Client: How does an antibody grip a site on the immunogenic protein MPT70 where acidic and basic side chains crowd together, so that a charge suiting one residue may repel its neighbour?

Consultant: It has to place charges, hydrogen bonds and nonpolar surfaces with care. Every structure and outcome we discuss is computed, with no binding measurements behind it.

Client: The target sequence is: MDNTLRGTGPFTLFAPIDKAFERLPQETKDTLWANKSKLKQVLSYHVVKGKLTADDLKDGQQIQTLEGHKFTVRRDGGTIYIDKAVLKVSNIPCSNGELHVLEDVIMPPLAK

The starting antibody Fv is: VH: EVQLVESGGGLVQPGGSLRLSCAASGFTFSDYRMHWVRQAPGKGLEWVGLIYLKKGTAIYDPKFQDRATISADNSKNTAYLQMNSLRAEDTAVYYCARTSAISLKYWGQGTLVTVSS VL: DIQMTQSPSSLSASVGDRVTITCRASRDISGYLNWYQQKPGKAPKVLIYYADRLQEGVPSRFSGSGSGTDYTLTISSLQPEDFATYYCLQSINNLWTFGQGTKVEIK

Predicted complex (target, then binder):
């Protein structure tokens, strides 16, 4: 993950709060701890190439992640959702892009 | 308080058109999506389409694509459904509904359209 | 286009029964599945969203579960006010689809 973010920027990171990881079902946490490939897949799903501000996140938009699948942006009364997750804090500037804080962990779609 | 009120239903001849209105209040209209859903008497719910109220872009179930138009007038907080070339099977109660997260939480009371031969 | 197959189409049950209704999507909908209750002459009412999240104000006897293509609504102990028609709705993309409905009747 670190090496990917060191590459050509800019990137946008959608970072879950610590409580979001704690709320995952224990079975899910056990699976991620046991499988580095799956953990990398989940982490990559939280990263998008390019700089995206909150205003750039349009209702109904599907955005491709570094994992490969797209997540869906939804706006509901000023609240922005990335898949199921509420975007808690937005537009945190970084030297290599943009940082947003998510209430929940987002999961890539099932392969099958 | 969120309120949605449909109007414009009634009796229509086959081959005719309908234009339904959905008057909205209690929220910032353009911040949401509006959906149209219909239900024939004794039958299930059928999704017709939606409109992104900020952009004015509408999306339809393919079944209605060639004869339905969903639009809005943001200055009037009102969404519209226009349907042409009506048939008996278009007889239904027509609802408008607003999103809450990824679901349809707020619904109007519905307006009945009867297409009689 | 995503098709939703809901089963059963109807069932008869007694007060206190555990009721299970299922929906199957024609492809992975990743938990974007909602459940609605509708009584005659009324607009539908959302019970469950995001597969397993209970809508505020809905009794805890209602629960949702499932992932991928298969989803379930459970009523743990059926009450007299629960006799209604239930619909699932997939909302993963911009083209939404209802299931055909399940009518729950008094035995």
């Amino acid at each position: 993950m670190d090496n990917t973010l060191r590459g050509t920027g800019p990137f946008t990171l959608f970072a879950p709060i610590d409580k979001a990881f704690e709320r995952l079902p224990q079975e899910t946490k056990d699976t991620l701890w046991a499988n580095k490939s799956k953990l990398k897949q989940v982490l990559s799903y939280h990263v998008v190439k390019g700089k995206l501000t909150a205003d750039d996140l349009k209702d109904g938009q599907q955005i491709q992640t570094l994992e490969g699948h797209k997540f869906t942006v939804r706006r509901d009364g000023g609240t922005i959702y990335i898949d199921k997750a509420v975007l808690k804090v937005s537009n945190i500037p970084c030297s290599n892009g943009e940082l947003h804080v998510l209430e929940d962990v987002i999961m890539p779609p099932l392969a099958k | 308080e969120v309120q949605l009120v449909e109007s414009g239903g009634g009796l229509v001849q086959p081959g005719g058109s309908l234009r339904l209105s959905c008057a909205a209040s209690g929220f910032t209209f353009s911040d949401y999506r509006m959906h149209w859903v219909r239900q024939a008497p004794g039958k299930g719910l059928e999704w017709v389409g939606l409109i992104y109220l900020k952009k004015g872009t509408a999306i339809y179930d393919p079944k209605f694509q060639d004869r339905a138009t969903i639009s809005a007038d943001n200055s009037k907080n009102t969404a519209y459904l226009q349907m042409n070339s009506l048939r008996a099977e278009d007889t239904a109660v027509y609802y408008c509904a607003r999103t809450s997260a990824i679901s349809l939480k707020y619904w109007g009371q519905g307006t009945l359209v009867t297409v009689s031969s | 286009d995503i098709q939703m197959t809901q089963s059963p189409s109807s069932l008869s049950a007694s007060v206190g029964d555990r009721v299970t209704i299922t929906c199957r999507a024609s492809r992975d909908i990743s938990g974007y599945l909602n459940w609605y209750q509708q009584k005659p002459g009324k607009a539908p009412k959302v019970l469950i969203y995001y597969a397993d999240r209970l809508q505020e104000g809905v009794p805890s006897r209602f629960s949702g579960s499932g992932s991928g293509t298969d989803y379930t609504l459970t009523i743990s102990s059926l009450q007299p006010e629960d006799f209604a028609t239930y619909y699932c709705l997939q909302s993963i993309n911009n083209l939404w689809t209802f299931g055909q409905g399940t009518k729950v009747e008094i035995k």

Consultant: Numbering runs sequentially along each chain. H: and L: mark the antibody's heavy and light chains, and unprefixed residues belong to the target. Each round is compared with the incumbent, the best design so far.

Client: Does H:I102W, in CDR-H3, leave binding intact?

Consultant: Yes, and it is predicted to improve it, so this becomes the incumbent. Both side chains rest against Arg74, but the broad indole probably suits arginine's flat, charged end better. L:Tyr32 gains a hydrogen bond to Arg74, and the L:Ser30 backbone gains one to Lys84. H:Arg33 loses some packing on Asp59 but also escapes the like charge of Arg74.

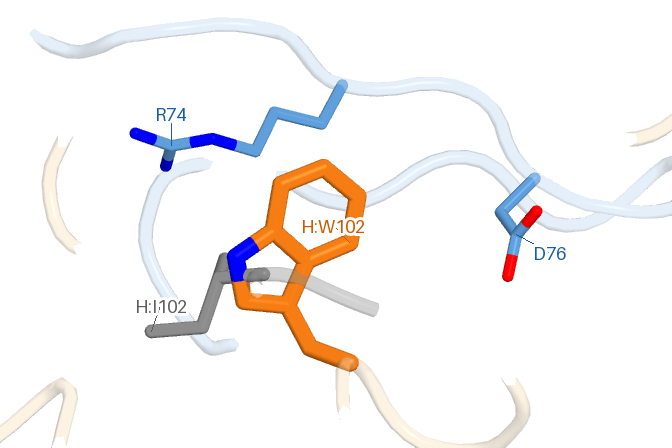
H:I102W beside Arg74 and Asp76, with the old side chain gray, the new one orange and target residues blue. Each close-up shows one of several predicted models, with close polar atoms joined by dashes; the text follows the consensus of the predictions, so the two can differ.

Client: Does H:Y32N, in CDR-H1, bring stronger binding than the incumbent's?

Consultant: No, predicted binding weakens. The tyrosine lies against Gly77, and with asparagine the model finds no reliable placement. Glycine leaves backbone exposed, which a ring plausibly covers better than a small amide.

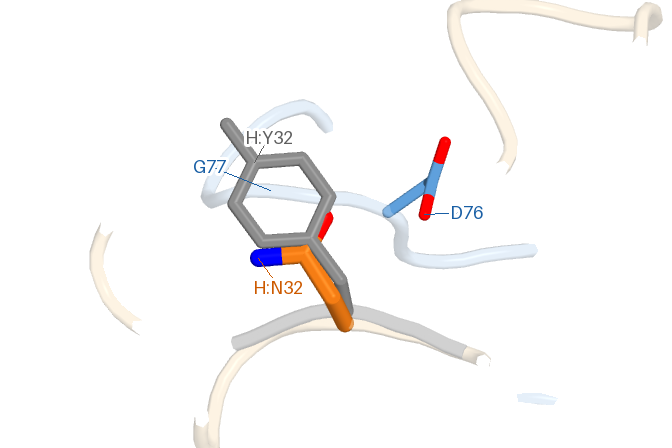
H:Y32N near Asp76 and Gly77, with the variant laid onto the earlier design's pose.

Client: Tell me whether H:Y52D/L:Y50F raises binding.

Consultant: It doesn't; predicted binding is about flat, and the incumbent stays. In CDR-H2, aspartate replaces a tyrosine that only grazes Asp59, putting like charges together. In CDR-L2, phenylalanine keeps the packing on Lys84 and adds Tyr81. A penalty and a gain may cancel, though the pair cannot show that.

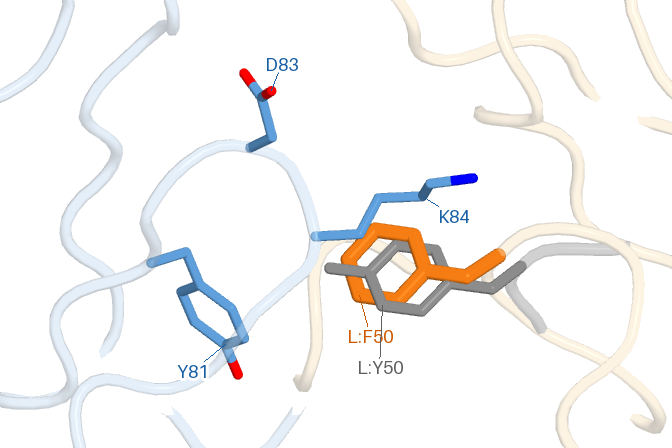
L:Y50F with Tyr81, Asp83 and Lys84.

Client: What is the net effect of H:K55V, in CDR-H2?

Consultant: A large predicted loss, with no dependable pose. The lysine hardly touches Asp59, so direct contacts don't explain it. Its positive charge may matter near that acid even at a distance.

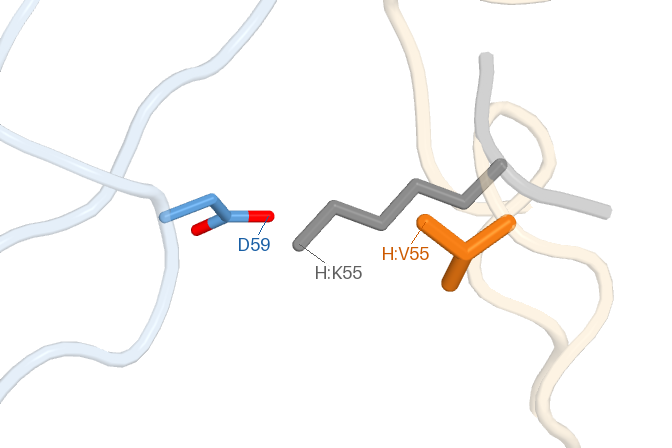
H:K55V near Asp59.

Client: What is your verdict on H:Y52H/L:R53Y: help, hindrance or neither?

Consultant: A hindrance, by the prediction. Histidine, like the tyrosine, only brushes Asp59. In CDR-L2, L:Arg53 trades its salt bridge with Asp104 for tyrosine's hydrogen bond and packing, and the L:Ser30 bond to Lys84 goes. These losses may outweigh new salt bridges from H:Arg33 to Asp76 and H:Lys55 to Asp59, but neither change is tested alone.

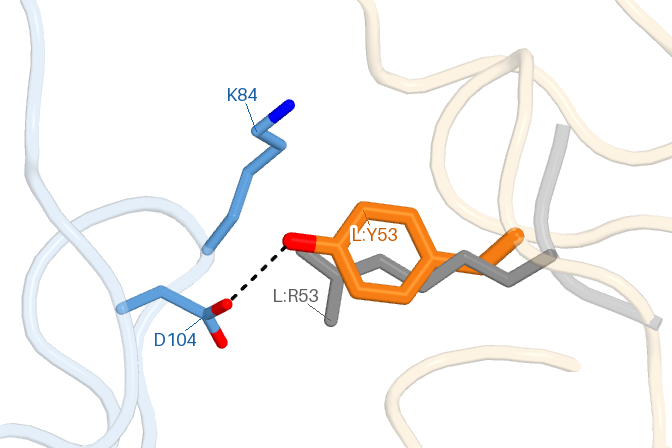
L:R53Y with Lys84 and Asp104.

Client: Should I expect H:R33Y, in CDR-H1, to boost binding?

Consultant: No, expect a steep decline. The arginine forms a salt bridge with Asp59, which neutral tyrosine cannot replace, and the variant has no convincing pose. This position seems to need a positive charge.

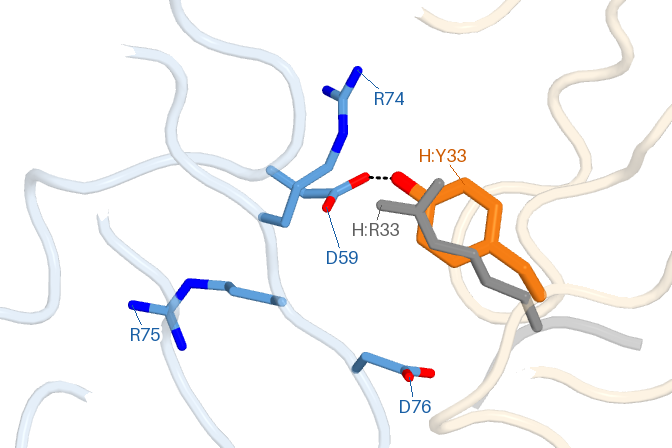
H:R33Y among Asp59, Arg74, Arg75 and Asp76.

Client: Does binding survive L:G31S/L:Y32F, in CDR-L1?

Consultant: No, it is predicted to be badly impaired, and the model cannot place the antibody with confidence. In the incumbent, L:Gly31 skims Lys84, while L:Tyr32 packs against Arg74 and Lys84 and hydrogen-bonds to Arg74. Phenylalanine lacks the hydroxyl, and serine may crowd or restrict the loop. Either could be responsible.

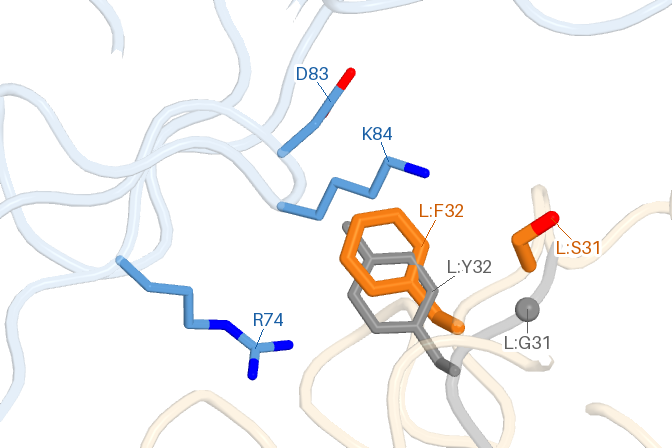
L:G31S/L:Y32F beside Arg74, Asp83 and Lys84.

Client: Does H:R33K/H:A101P bind more strongly than the incumbent?

Consultant: Yes, stronger binding is predicted, and both changes carry forward. Lysine keeps the Asp59 salt bridge, packs against that residue and hydrogen-bonds to the Arg75 backbone. In CDR-H3, where alanine scarcely reaches Tyr81, proline nestles against Tyr81 and Asp76, bonds to Arg74 through its backbone and may stiffen the loop. H:Trp102 now also reaches Tyr81 and Lys84, although L:Tyr32 loses its Arg74 hydrogen bond and Lys84 packing. The credit belongs to the pair.

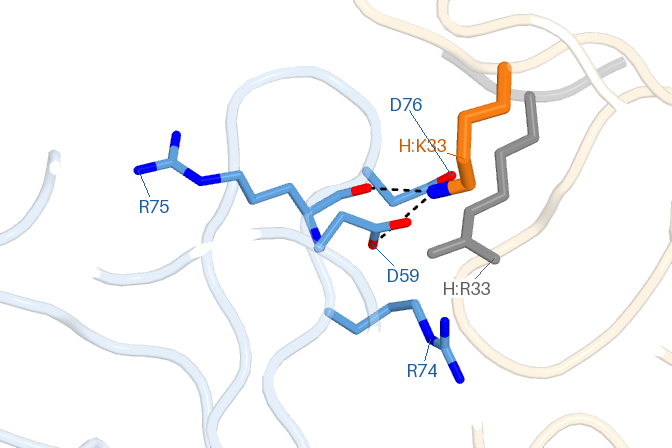
H:R33K among Asp59, Arg74, Arg75 and Asp76.

Client: Tell me whether L:S30R/L:Y50N raises binding.

Consultant: It does in the model, giving a new incumbent. In CDR-L1, serine barely reaches Pro109. Arginine is long enough to pack there, form a salt bridge with Asp83 and hydrogen-bond to the Met107 backbone, while its own backbone bonds to Lys84. Asparagine gives up the tyrosine's contact with Asp83 but keeps Lys84, perhaps making room. L:Tyr32 regains its Lys84 packing, while the hydrogen bonds from H:Tyr52 to Asp59 and H:Pro101 to Arg74 disappear.

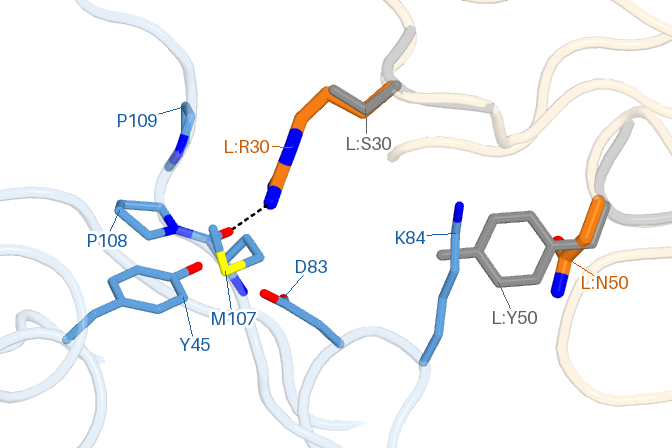
L:S30R/L:Y50N with Tyr45, Asp83, Lys84, Met107, Pro108 and Pro109, the old binder laid onto the new pose.

Client: What is the net effect of going back with L:N50Y alone?

Consultant: A net loss in predicted binding. Either residue packs against Lys84, but with tyrosine, L:Arg30 loses its backbone bond to that lysine and L:Tyr32 loses its packing there, despite gaining a bond to Asp83. So asparagine contributes in this setting, probably by letting its neighbours settle around Lys84.

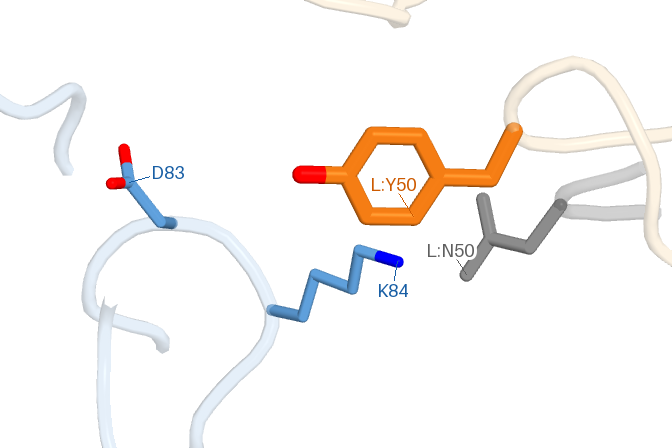
L:N50Y beside Asp83 and Lys84.

Client: And your verdict on H:W102R?

Consultant: A severe hindrance, as modelled. Tryptophan spans Arg74, Tyr81 and Lys84, whereas arginine keeps only Tyr81. A positive charge is probably unwelcome between two basic residues. H:Lys33 and H:Tyr52 also lose their packing on Asp59, and H:Pro101 its packing on Asp76.

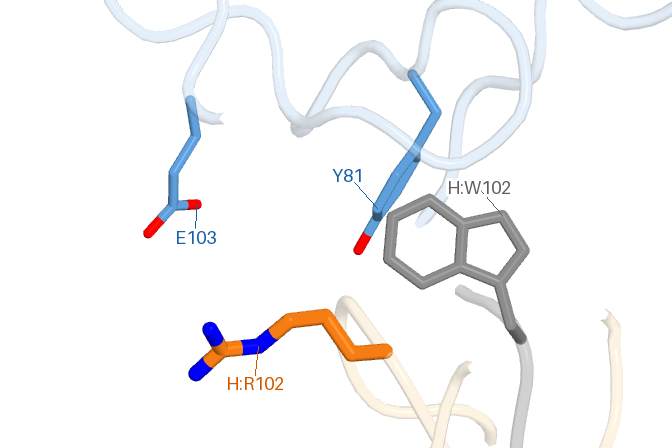
H:W102R with Tyr81 and Glu103, the old binder laid onto the new pose.

Client: Should I expect a boost from L:N50Y/L:L95P?

Consultant: No, expect a decline. Position L:95, in CDR-L3, makes no lasting target contact as leucine or proline. The tyrosine packs against Asp83 and Lys84, but L:Arg30 and L:Tyr32 again lose contacts with Lys84, and the arginine's Met107 bond goes too. Since L:N50Y alone is predicted to weaken binding, proline need not be the cause.

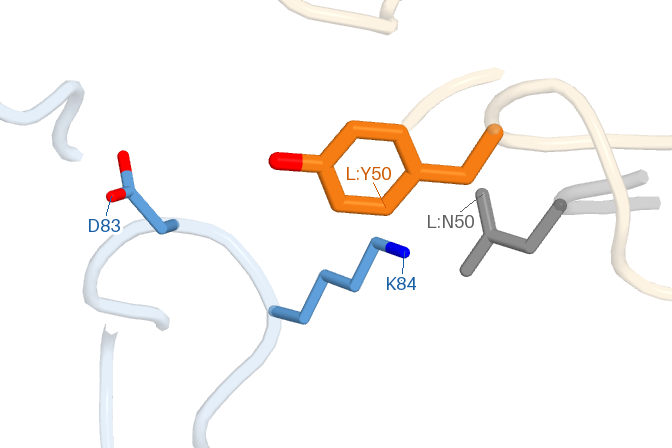
L:N50Y next to Asp83 and Lys84.

Client: Does H:D31A/H:Y32F leave binding intact?

Consultant: Yes, essentially untouched in the prediction, so the incumbent stands. Alanine keeps the aspartate's packing on Gly77 and its backbone-to-backbone hydrogen bond there. Phenylalanine covers Asp76 and Gly77 as tyrosine does. Set beside H:Y32N, this suggests that the ring matters, while the hydroxyl and the neighbouring acid are dispensable.

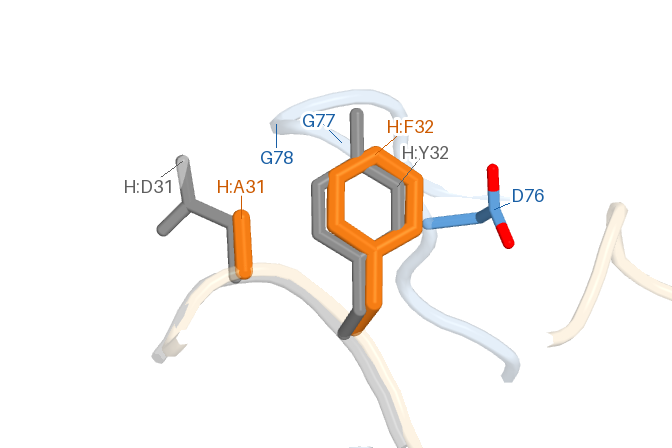
H:D31A/H:Y32F against Asp76, Gly77 and Gly78.

Client: Does H:T99A/H:W102I give stronger binding than the incumbent?

Consultant: No, modelled binding weakens. In CDR-H3, alanine cannot make the threonine's hydrogen bond to Asp76. Isoleucine still touches Arg74 and Lys84 but loses Tyr81, and the L:Ser91 backbone lets go of Arg74. The result fits the earlier preference for tryptophan, leaving the threonine's share uncertain.

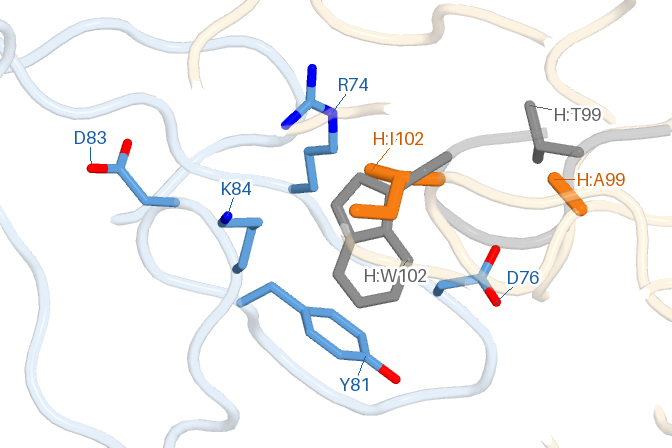
H:T99A/H:W102I with Arg74, Asp76, Tyr81, Asp83 and Lys84.

Client: Tell me whether L:Y32N raises binding.

Consultant: It doesn't; it sharply lowers predicted binding. Asparagine makes a hydrogen bond to Arg74 but loses the ring's packing on both Arg74 and Lys84. That bond apparently cannot replace a broad surface against these long side chains.

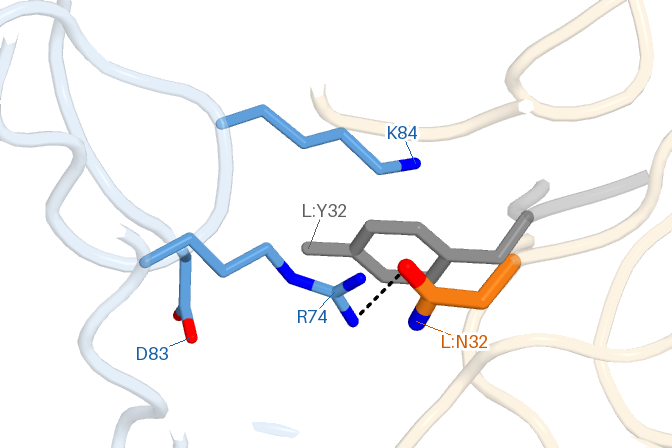
L:Y32N beside Arg74, Asp83 and Lys84.

Client: What is the net effect of L:I92L, in CDR-L3?

Consultant: No appreciable effect is predicted, and the incumbent stays. Both residues hydrogen-bond to Arg74 through the backbone, which likely explains why so similar a side chain makes little difference.

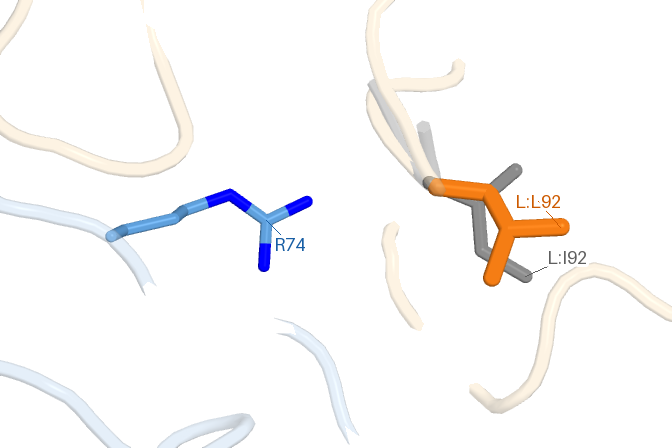
L:I92L next to Arg74.

Client: Which design comes out best overall?

Consultant: The one carrying H:R33K/H:A101P/H:I102W/L:S30R/L:Y50N. It is predicted to bind far better than the start, although confidence in its interface is only moderate.

Its sequence is: VH: EVQLVESGGGLVQPGGSLRLSCAASGFTFSDYKMHWVRQAPGKGLEWVGLIYLKKGTAIYDPKFQDRATISADNSKNTAYLQMNSLRAEDTAVYYCARTSPWSLKYWGQGTLVTVSS VL: DIQMTQSPSSLSASVGDRVTITCRASRDIRGYLNWYQQKPGKAPKVLIYNADRLQEGVPSRFSGSGSGTDYTLTISSLQPEDFATYYCLQSINNLWTFGQGTKVEIK

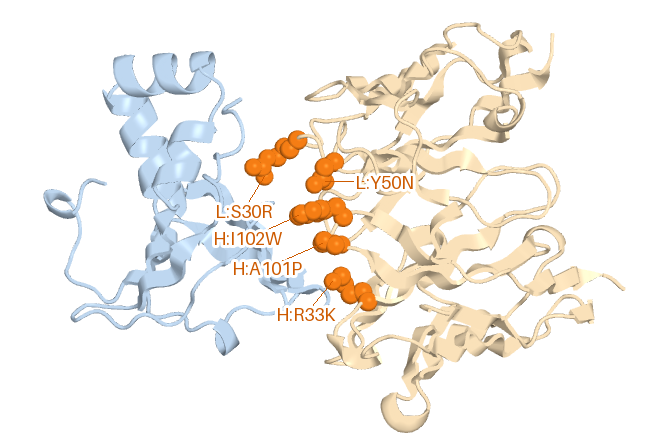
The whole final complex, with the target pale blue, the binder pale orange and side chains that differ from the start as orange spheres.

Client: So what does this target want from a binder?

Consultant: The predictions favor aromatic surfaces against its basic residues and positive charges by its acids. At the centre, H:Trp102 and L:Tyr32 pack against Arg74 and Lys84, with H:Trp102 and H:Pro101 covering Tyr81, while the backbones of L:Ser91 and L:Ile92 hold Arg74. On one flank, Asp59 suits lysines at H:33 and H:55, and the Asp76–Gly77 stretch suits a ring at H:32, with H:Thr99 supplying a hydrogen bond. On the other, the favored pairing is arginine at L:30, reaching Asp83, with a compact asparagine at L:50.

There is some freedom at H:31 and L:92, where the hydrogen bonds come from the backbone. The predictions argue against a positive charge at H:102, removing the charge at H:33 or H:55, shrinking either position-32 ring to asparagine, combining L:G31S/L:Y32F, or restoring tyrosine at L:50 once L:Arg30 is present.